Designing a minibinder against UPF0102 protein KJ742_01485

The target is UPF0102 protein KJ742_01485 from a Patescibacteria bacterium, possibly one domain of it: MKKEIGKKGEEMAIDYLKKNGYEILDTNYQKREGEIDLIAYDPVSDEIVFIEVKTRRSQAYGYPEEAVDQDKVEKIMTVGRTWLEEKDKVDVFWRIDIIAIELNYTPPKIEQFKNITT
The starting design is a 63-residue minibinder: MSEAFQFEMGLREAAKAILQKIIDVAKDDFGWTPEELKEVRRKLQKPFIKLIRKLVKEFKEEQ

Co-folded model of the target and the binder:
Amino acid sequence: MKKEIGKKGEEMAIDYLKKNGYEILDTNYQKREGEIDLIAYDPVSDEIVFIEVKTRRSQAYGYPEEAVDQDKVEKIMTVGRTWLEEKDKVDVFWRIDIIAIELNYTPPKIEQFKNITT
Amino acid sequence: MSEAFQFEMGLREAAKAILQKIIDVAKDDFGWTPEELKEVRRKLQKPFIKLIRKLVKEFKEEQ
């Protein structure tokens, strides 16, 4: 049940990103050090974007960006560098975003929080 | 969050801001086309990122 909600959330995030002009470069990128839910290209800013997808059924105080702690950010950065090296893209700008999906809405509410390291 | 991580993120944000200011000057004061601005952005990204990696490496070695 939780895996099905998370997988649906990632599919919704992919559709959201495509509709907003992003190119999807990779999904579910996993390494020993951690994982990245989505990797995309933002043509407006010319950046690689490492994306954490947060899916939930109820609104609670405390937004998804507050749920991504500094250890997770460092892991995303570490794994993201591995991805950049594998793709021979070590000399590009990148950022980390959160896509928050709240299923308690009809249709589900989707928000993108850009550049959460700042 | 480690000091090296904070140092790197700060440098990366500074580099993005500097690049954008260079783009704004070329656009606003010299009338460069979107195509020319895109080329300048592409040419400057690599040197900035190389410099950041060097500075972060030196920061870590001084610890």
Every structure and binding effect described here is computed, not measured.

The first trial makes the mutation I49Y in the starting design, which is the first working design. The variant is predicted to bind more weakly, so I49 stays. This residue is on the binder's second helix, where its side chain rests against the target's D91, V92 and F93. With tyrosine there, the model gives no placement reliable enough to read contacts from. Tyrosine is bulkier than isoleucine and carries a polar hydroxyl, so it may suit this largely nonpolar spot less well.

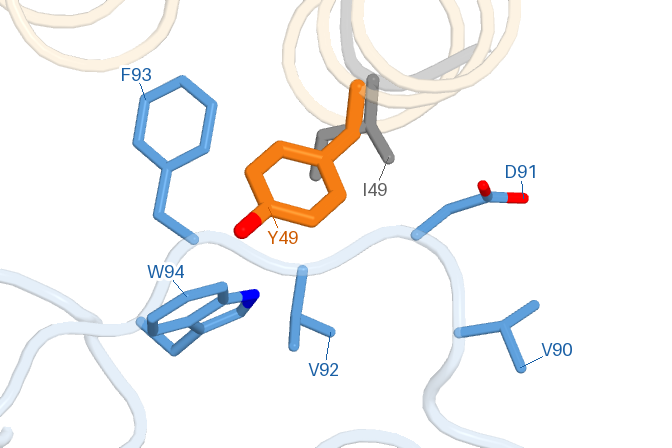
Close-up of I49Y, with the old side chain in gray, the new one in orange and the target's V90, D91, V92, F93 and W94 in blue. Only one of the repeated predictions is pictured each time, with dashes for its possible hydrogen bonds; the text counts only contacts that most of the models share.

Trial 2 pairs M1F with F48L. Together they are predicted to bind more weakly than the working design, which is kept. M1, in the loop at the start of the binder, lies against the target's Q70, while F48, on the second helix, makes only slight contact with the target's F93. Neither new side chain is placed with confidence. The old contacts don't explain the loss, and the pair can't show which mutation matters more.

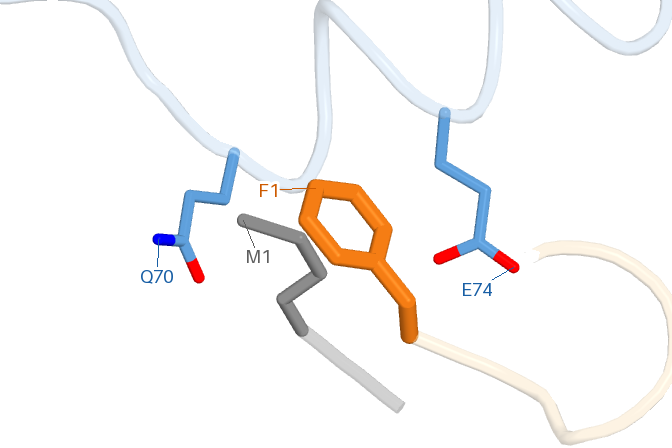
Close-up of M1F, with the target's Q70 and E74.

Trial 3 tests E8K, which is predicted to bind more weakly and is not carried forward. E8 sits on the first helix and forms a salt bridge with the target's R81. Lysine reverses the charge, and the model no longer places the residue reliably. The likely reason is that two positive side chains repel each other where opposite charges had paired.

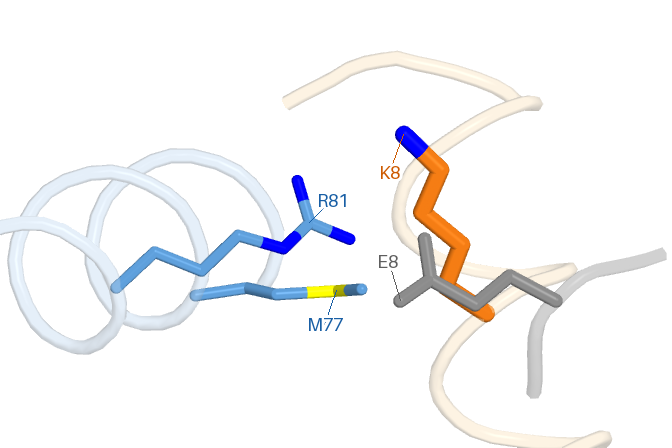
Close-up of E8K, laid onto the earlier design's pose, with the target's M77 and R81.

Trial 4 is F5Q, and its predicted binding is about the same as before, so the working design doesn't change. F5, near the start of the first helix, rests against the target's M77. Q5 gives up that contact and only grazes the target's E74, and M1 loses its contact with Q70. On contacts alone one might expect a weaker binder, so they don't account for the even result.

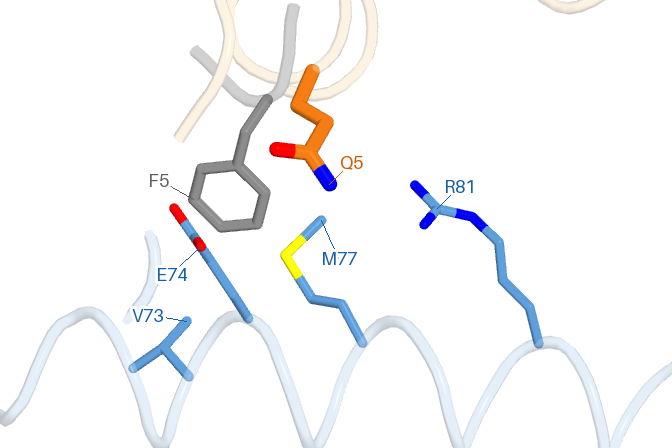
Close-up of F5Q, with the target's V73, E74, M77 and R81.

Trial 5 returns to position 8 with E8D. This variant too is predicted to bind more weakly, and E8 remains. Aspartate keeps the negative charge that E8 uses to pair with the target's R81, yet its position in the complex is not modelled with confidence. Its side chain is shorter, so it may not reach the arginine as well.

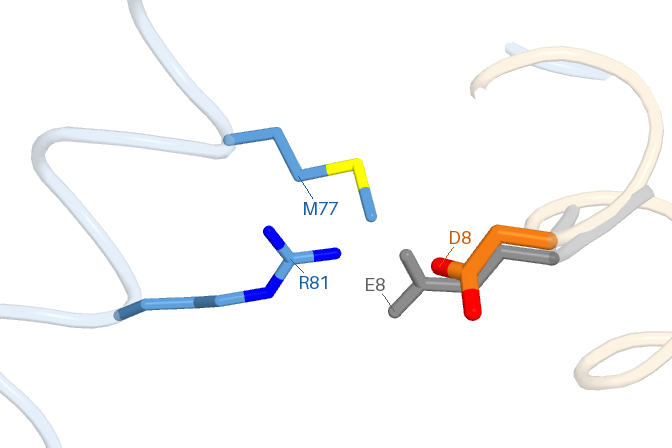
Close-up of E8D, laid onto the earlier design's pose, with the target's M77 and R81.

In trial 6 the mutation is R12M, on the first helix. It is predicted to bind more tightly, and M12 joins the working design. R12 lies against the target's W94; M12 keeps that contact and adds one with F93. An uncharged, nonpolar side chain probably suits these two aromatic residues better than arginine does. Elsewhere, the backbone of M1 gains an H-bond to the target's E74, and Q45 comes to rest against V92.

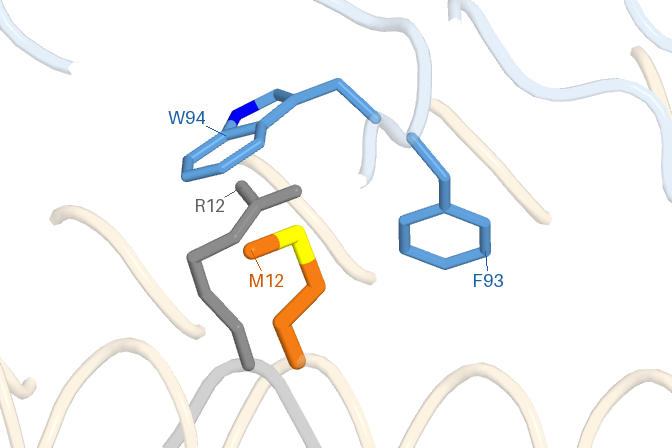
Close-up of R12M, with the target's F93 and W94.

Trial 7 combines K16I with I49Y. The pair is predicted to bind much more weakly, and the working design stands. K16, on the first helix, forms a salt bridge with the target's E47, touches F93 and makes an H-bond to the backbone of W94. I49 still covers D91, V92 and F93. Neither replacement has a dependable modelled position. Isoleucine can't supply the positive charge that pairs with E47, which may be part of the loss, but the trial doesn't separate it from the effect of Y49.

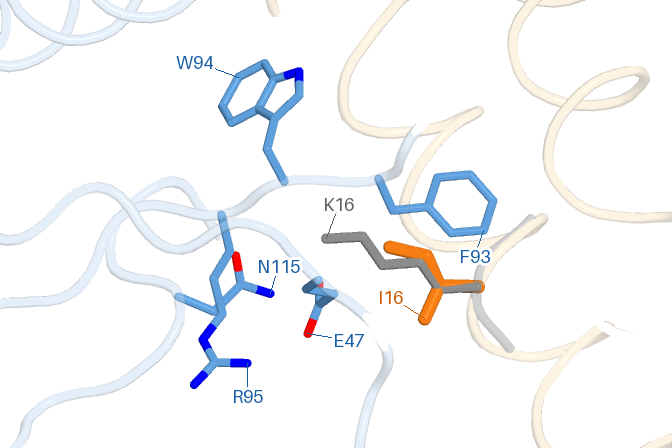
Close-up of K16I, laid onto the earlier design's pose, with the target's E47, F93, W94, R95 and N115.

Trial 8 brings in F5Y and M9L, both on the first helix. Together they are predicted to bind much more tightly, and both are carried forward. F5 touches the target's M77; Y5 keeps that contact, adds one with E74 and makes an H-bond to T78. M9 touches only T117, whereas L9 reaches M77 and W94 as well. The M1 backbone H-bond to E74 and the contact between Q45 and V92 are lost. The added polar and nonpolar contacts plausibly outweigh those losses, though the credit can't be divided between the two mutations.

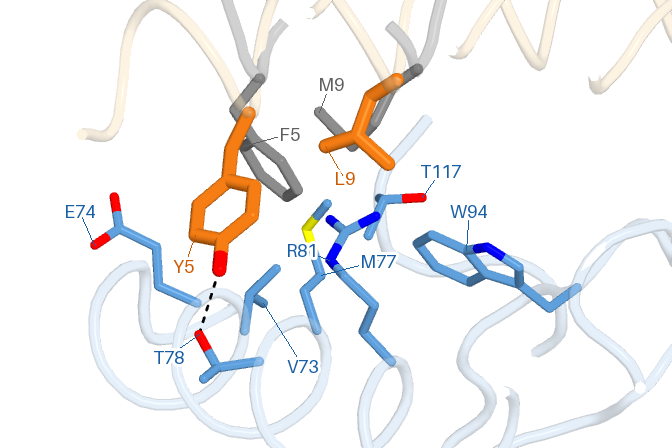
Close-up of F5Y and M9L, with the target's V73, E74, M77, T78, R81, W94 and T117.

Trial 9 makes the mutation E13Q. Predicted binding is about the same, and E13 is retained. From the first helix, E13 makes an H-bond to the target's N115 and rests against T118. Q13 keeps only the contact with T118. The H-bond to N115 therefore seems to add little to the predicted binding.

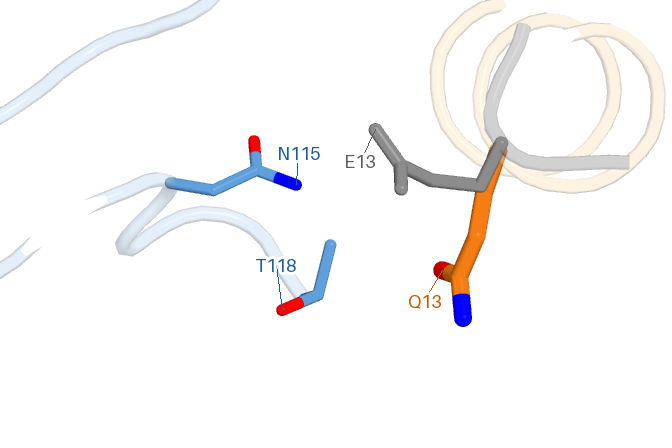
Close-up of E13Q, with the target's N115 and T118.

Trial 10 introduces V40L and I49L on the second helix. The pair is predicted to bind much more tightly, and both leucines enter the working design. Position 40 has no steady contact with the target before or after the change. At position 49, leucine touches the same D91, V92 and F93 that isoleucine did, while A15 loses its contact with F93. The contacts don't explain so large a gain, nor do they show which leucine is responsible.

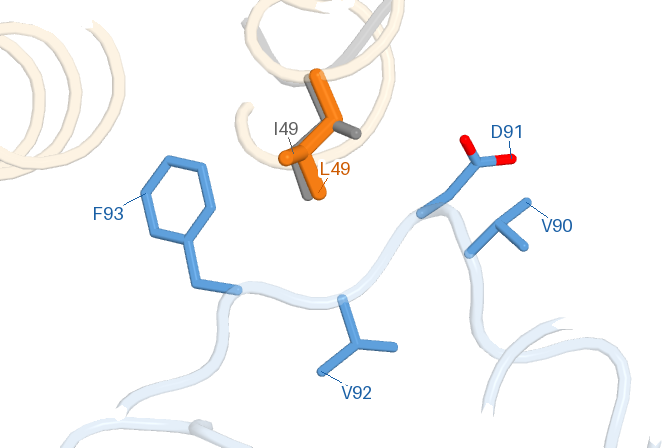
Close-up of I49L, with the target's V90, D91, V92 and F93.

Trial 11 changes the new leucine again, with L49V. This is predicted to bind more weakly, so L49 stays. Valine still touches D91, V92 and F93. A15 regains its contact with F93 and R53 gains one with V90, but L19, on the first helix, lets go of F93. Valine is smaller than leucine, so it may cover less of this nonpolar patch even though it meets the same residues.

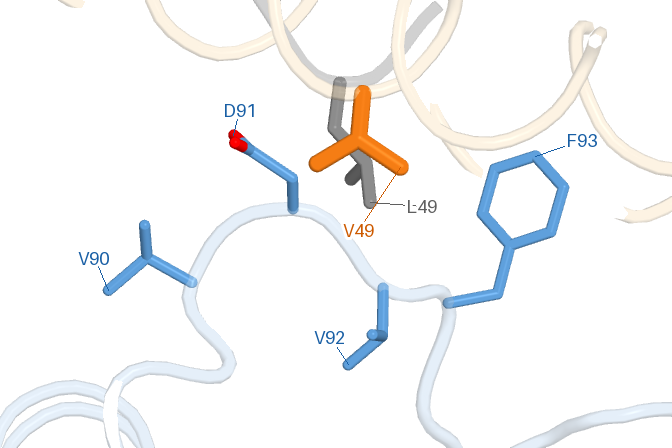
Close-up of L49V, with the target's V90, D91, V92 and F93.

In trial 12, K16R leaves predicted binding about the same, and the working design keeps its lysine. R16 preserves the salt bridge with the target's E47 and the H-bond to the backbone of W94, but not the contact with F93. R41, on the second helix, gains a contact with S45. The shared positive charge is the likely reason that arginine can stand in for lysine.

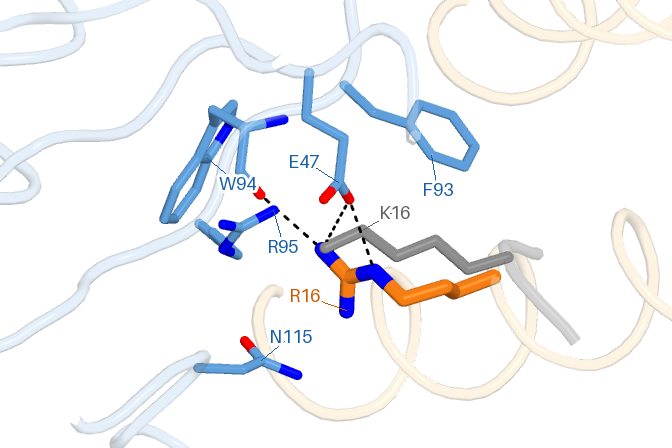
Close-up of K16R, with the target's E47, F93, W94, R95 and N115.

Trial 13 puts a nonpolar residue at the same position, with K16L. It is predicted to bind much more weakly and is dropped. The model finds no dependable position for L16. Leucine is about as bulky as many side chains that work elsewhere in this interface, but it has no charge to pair with E47, and that is probably what costs it.

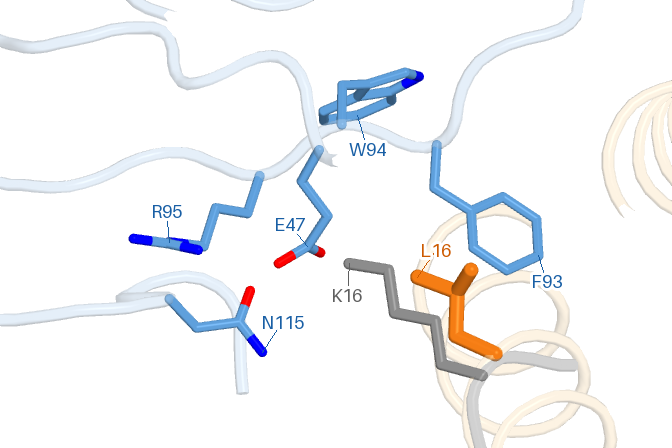
Close-up of K16L, laid onto the earlier design's pose, with the target's E47, F93, W94, R95 and N115.

Trial 14 turns to the second helix with R53V, which is predicted to bind much more weakly; R53 is kept. R53 forms a salt bridge with the target's D91 and an H-bond to the backbone of V90. V53 has no lasting contact with the target at all. An uncharged, nonpolar side chain can make neither of those interactions, which fits the large loss.

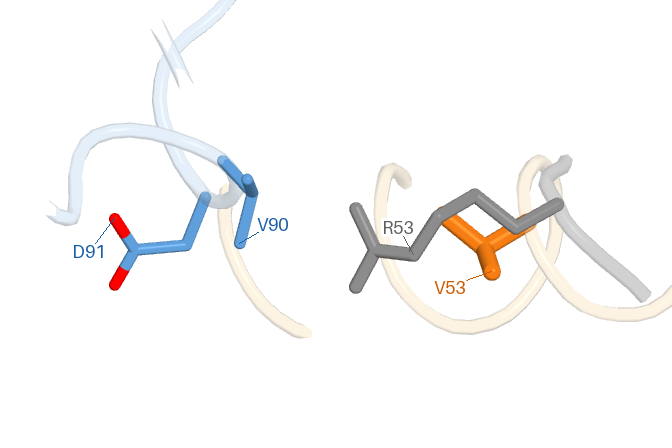
Close-up of R53V, with the target's V90 and D91.

Trial 15 joins F48K to R53I. The two are predicted to bind much more weakly, and neither is kept. F48 now rests against the target's F93, and R53 holds D91 and the backbone of V90. Neither K48 nor I53 is placed with any certainty. Isoleucine, like valine, can't pair with D91, but how much of the loss comes from K48 remains open.

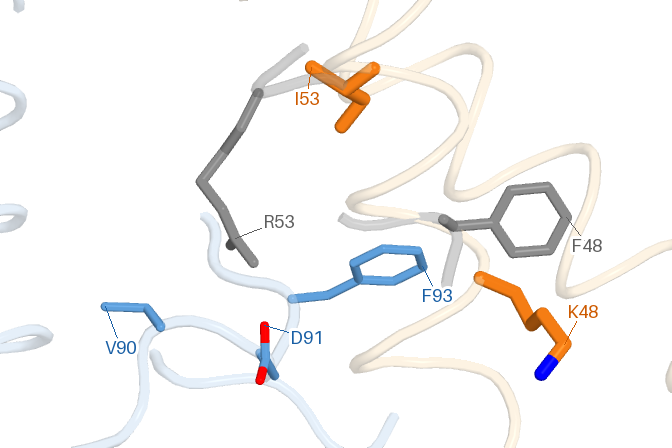
Close-up of F48K and R53I, laid onto the earlier design's pose, with the target's V90, D91 and F93.

Trial 16 tries a large aromatic residue in the same place, R53W. It is predicted to bind much more weakly, and the arginine remains. W53 does find partners: it touches the target's R81, E85 and V90 and keeps an H-bond to the backbone of V90. What it lacks is the salt bridge with D91, and losing that charge pairing probably matters most. Around it, E8 gains contact with M77 and A15 with F93. R41 loses D46, and Q45 exchanges its H-bonds to the backbone of D46 and F93 for one to the backbone of D91.

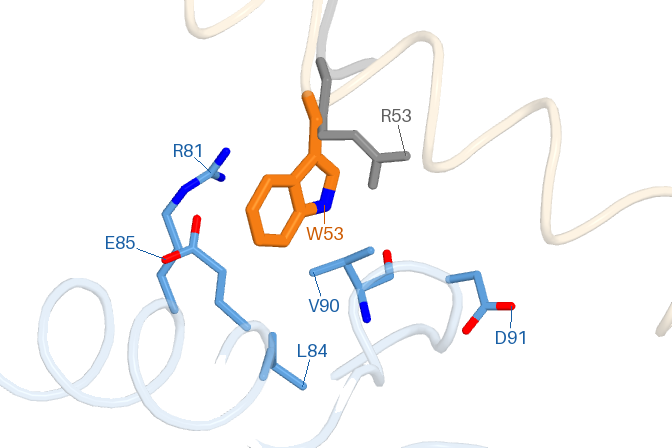
Close-up of R53W, with the target's R81, L84, E85, V90 and D91.

Trial 17 pairs K16A with F48S. The result is predicted to bind much more weakly, and the working design is unchanged. K16 still bridges to the target's E47, and F48 still covers F93; neither A16 nor S48 has a confident modelled position. Alanine has no charge for E47, and serine is small and polar where phenylalanine meets another aromatic ring. Either change could contribute, and the trial doesn't separate them.

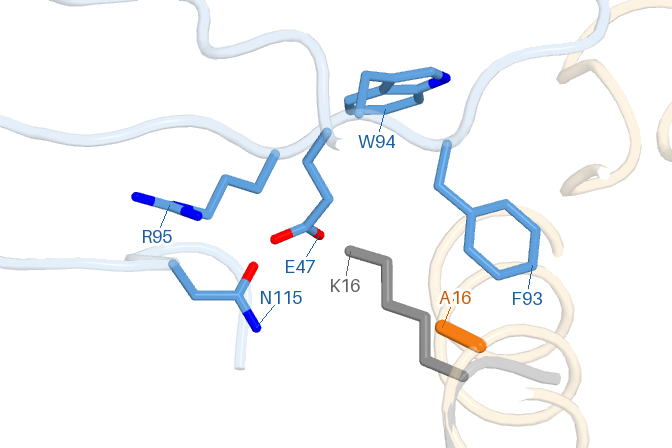
Close-up of K16A, laid onto the earlier design's pose, with the target's E47, F93, W94, R95 and N115.

The best design overall is therefore the one that came out of trial 10. It carries F5Y, M9L, R12M, V40L and I49L, and is predicted to bind much more tightly than the starting design: MSEAYQFELGLMEAAKAILQKIIDVAKDDFGWTPEELKELRRKLQKPFLKLIRKLVKEFKEEQ

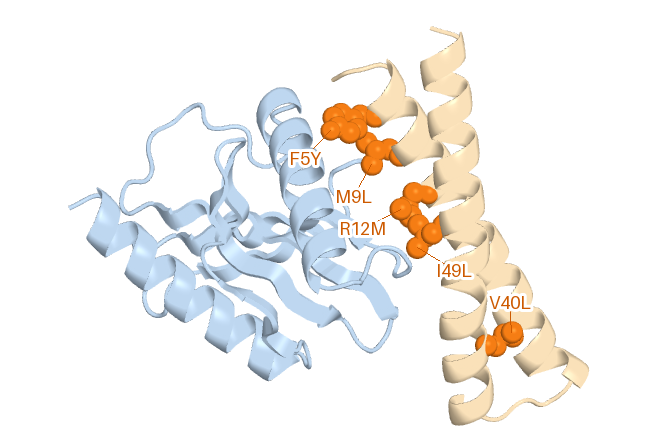
The whole final complex, with the target in pale blue, the binder in pale orange and the side chains that differ from the start as orange spheres.

For this target, the predictions favor a binder that sets a few well-placed charges around a nonpolar center. Three charged positions carry much of the interface. Position 8 wants glutamate to pair with the target's R81; both lysine and the shorter aspartate weaken predicted binding. Position 16 wants a positive charge for E47, and lysine and arginine serve about equally well. Leucine there is costly on its own, and isoleucine and alanine fare badly in combination with other changes. Position 53 wants arginine, which pairs with D91 and also holds the backbone of V90. Valine and tryptophan each cause a large predicted loss, and tryptophan does so despite making new contacts.

Between these charges, nonpolar side chains belong against the target's F93 and W94 and the residues near them. Methionine at position 12 is favored over arginine. At position 49, leucine is favored over valine, and tyrosine is best avoided; leucine's advantage over isoleucine is less certain, because it was tested only alongside V40L. Leucine at position 9 and tyrosine at position 5 look good as a pair, but their separate effects are unknown. Phenylalanine at position 48 seems worth keeping, although leucine, lysine and serine were each tried there only with a second mutation. Position 13 is more forgiving, since glutamate and glutamine are predicted to do equally well.

The main things to avoid are removing or reversing a charge that has a partner on the target, and judging a mutation by its number of contacts alone.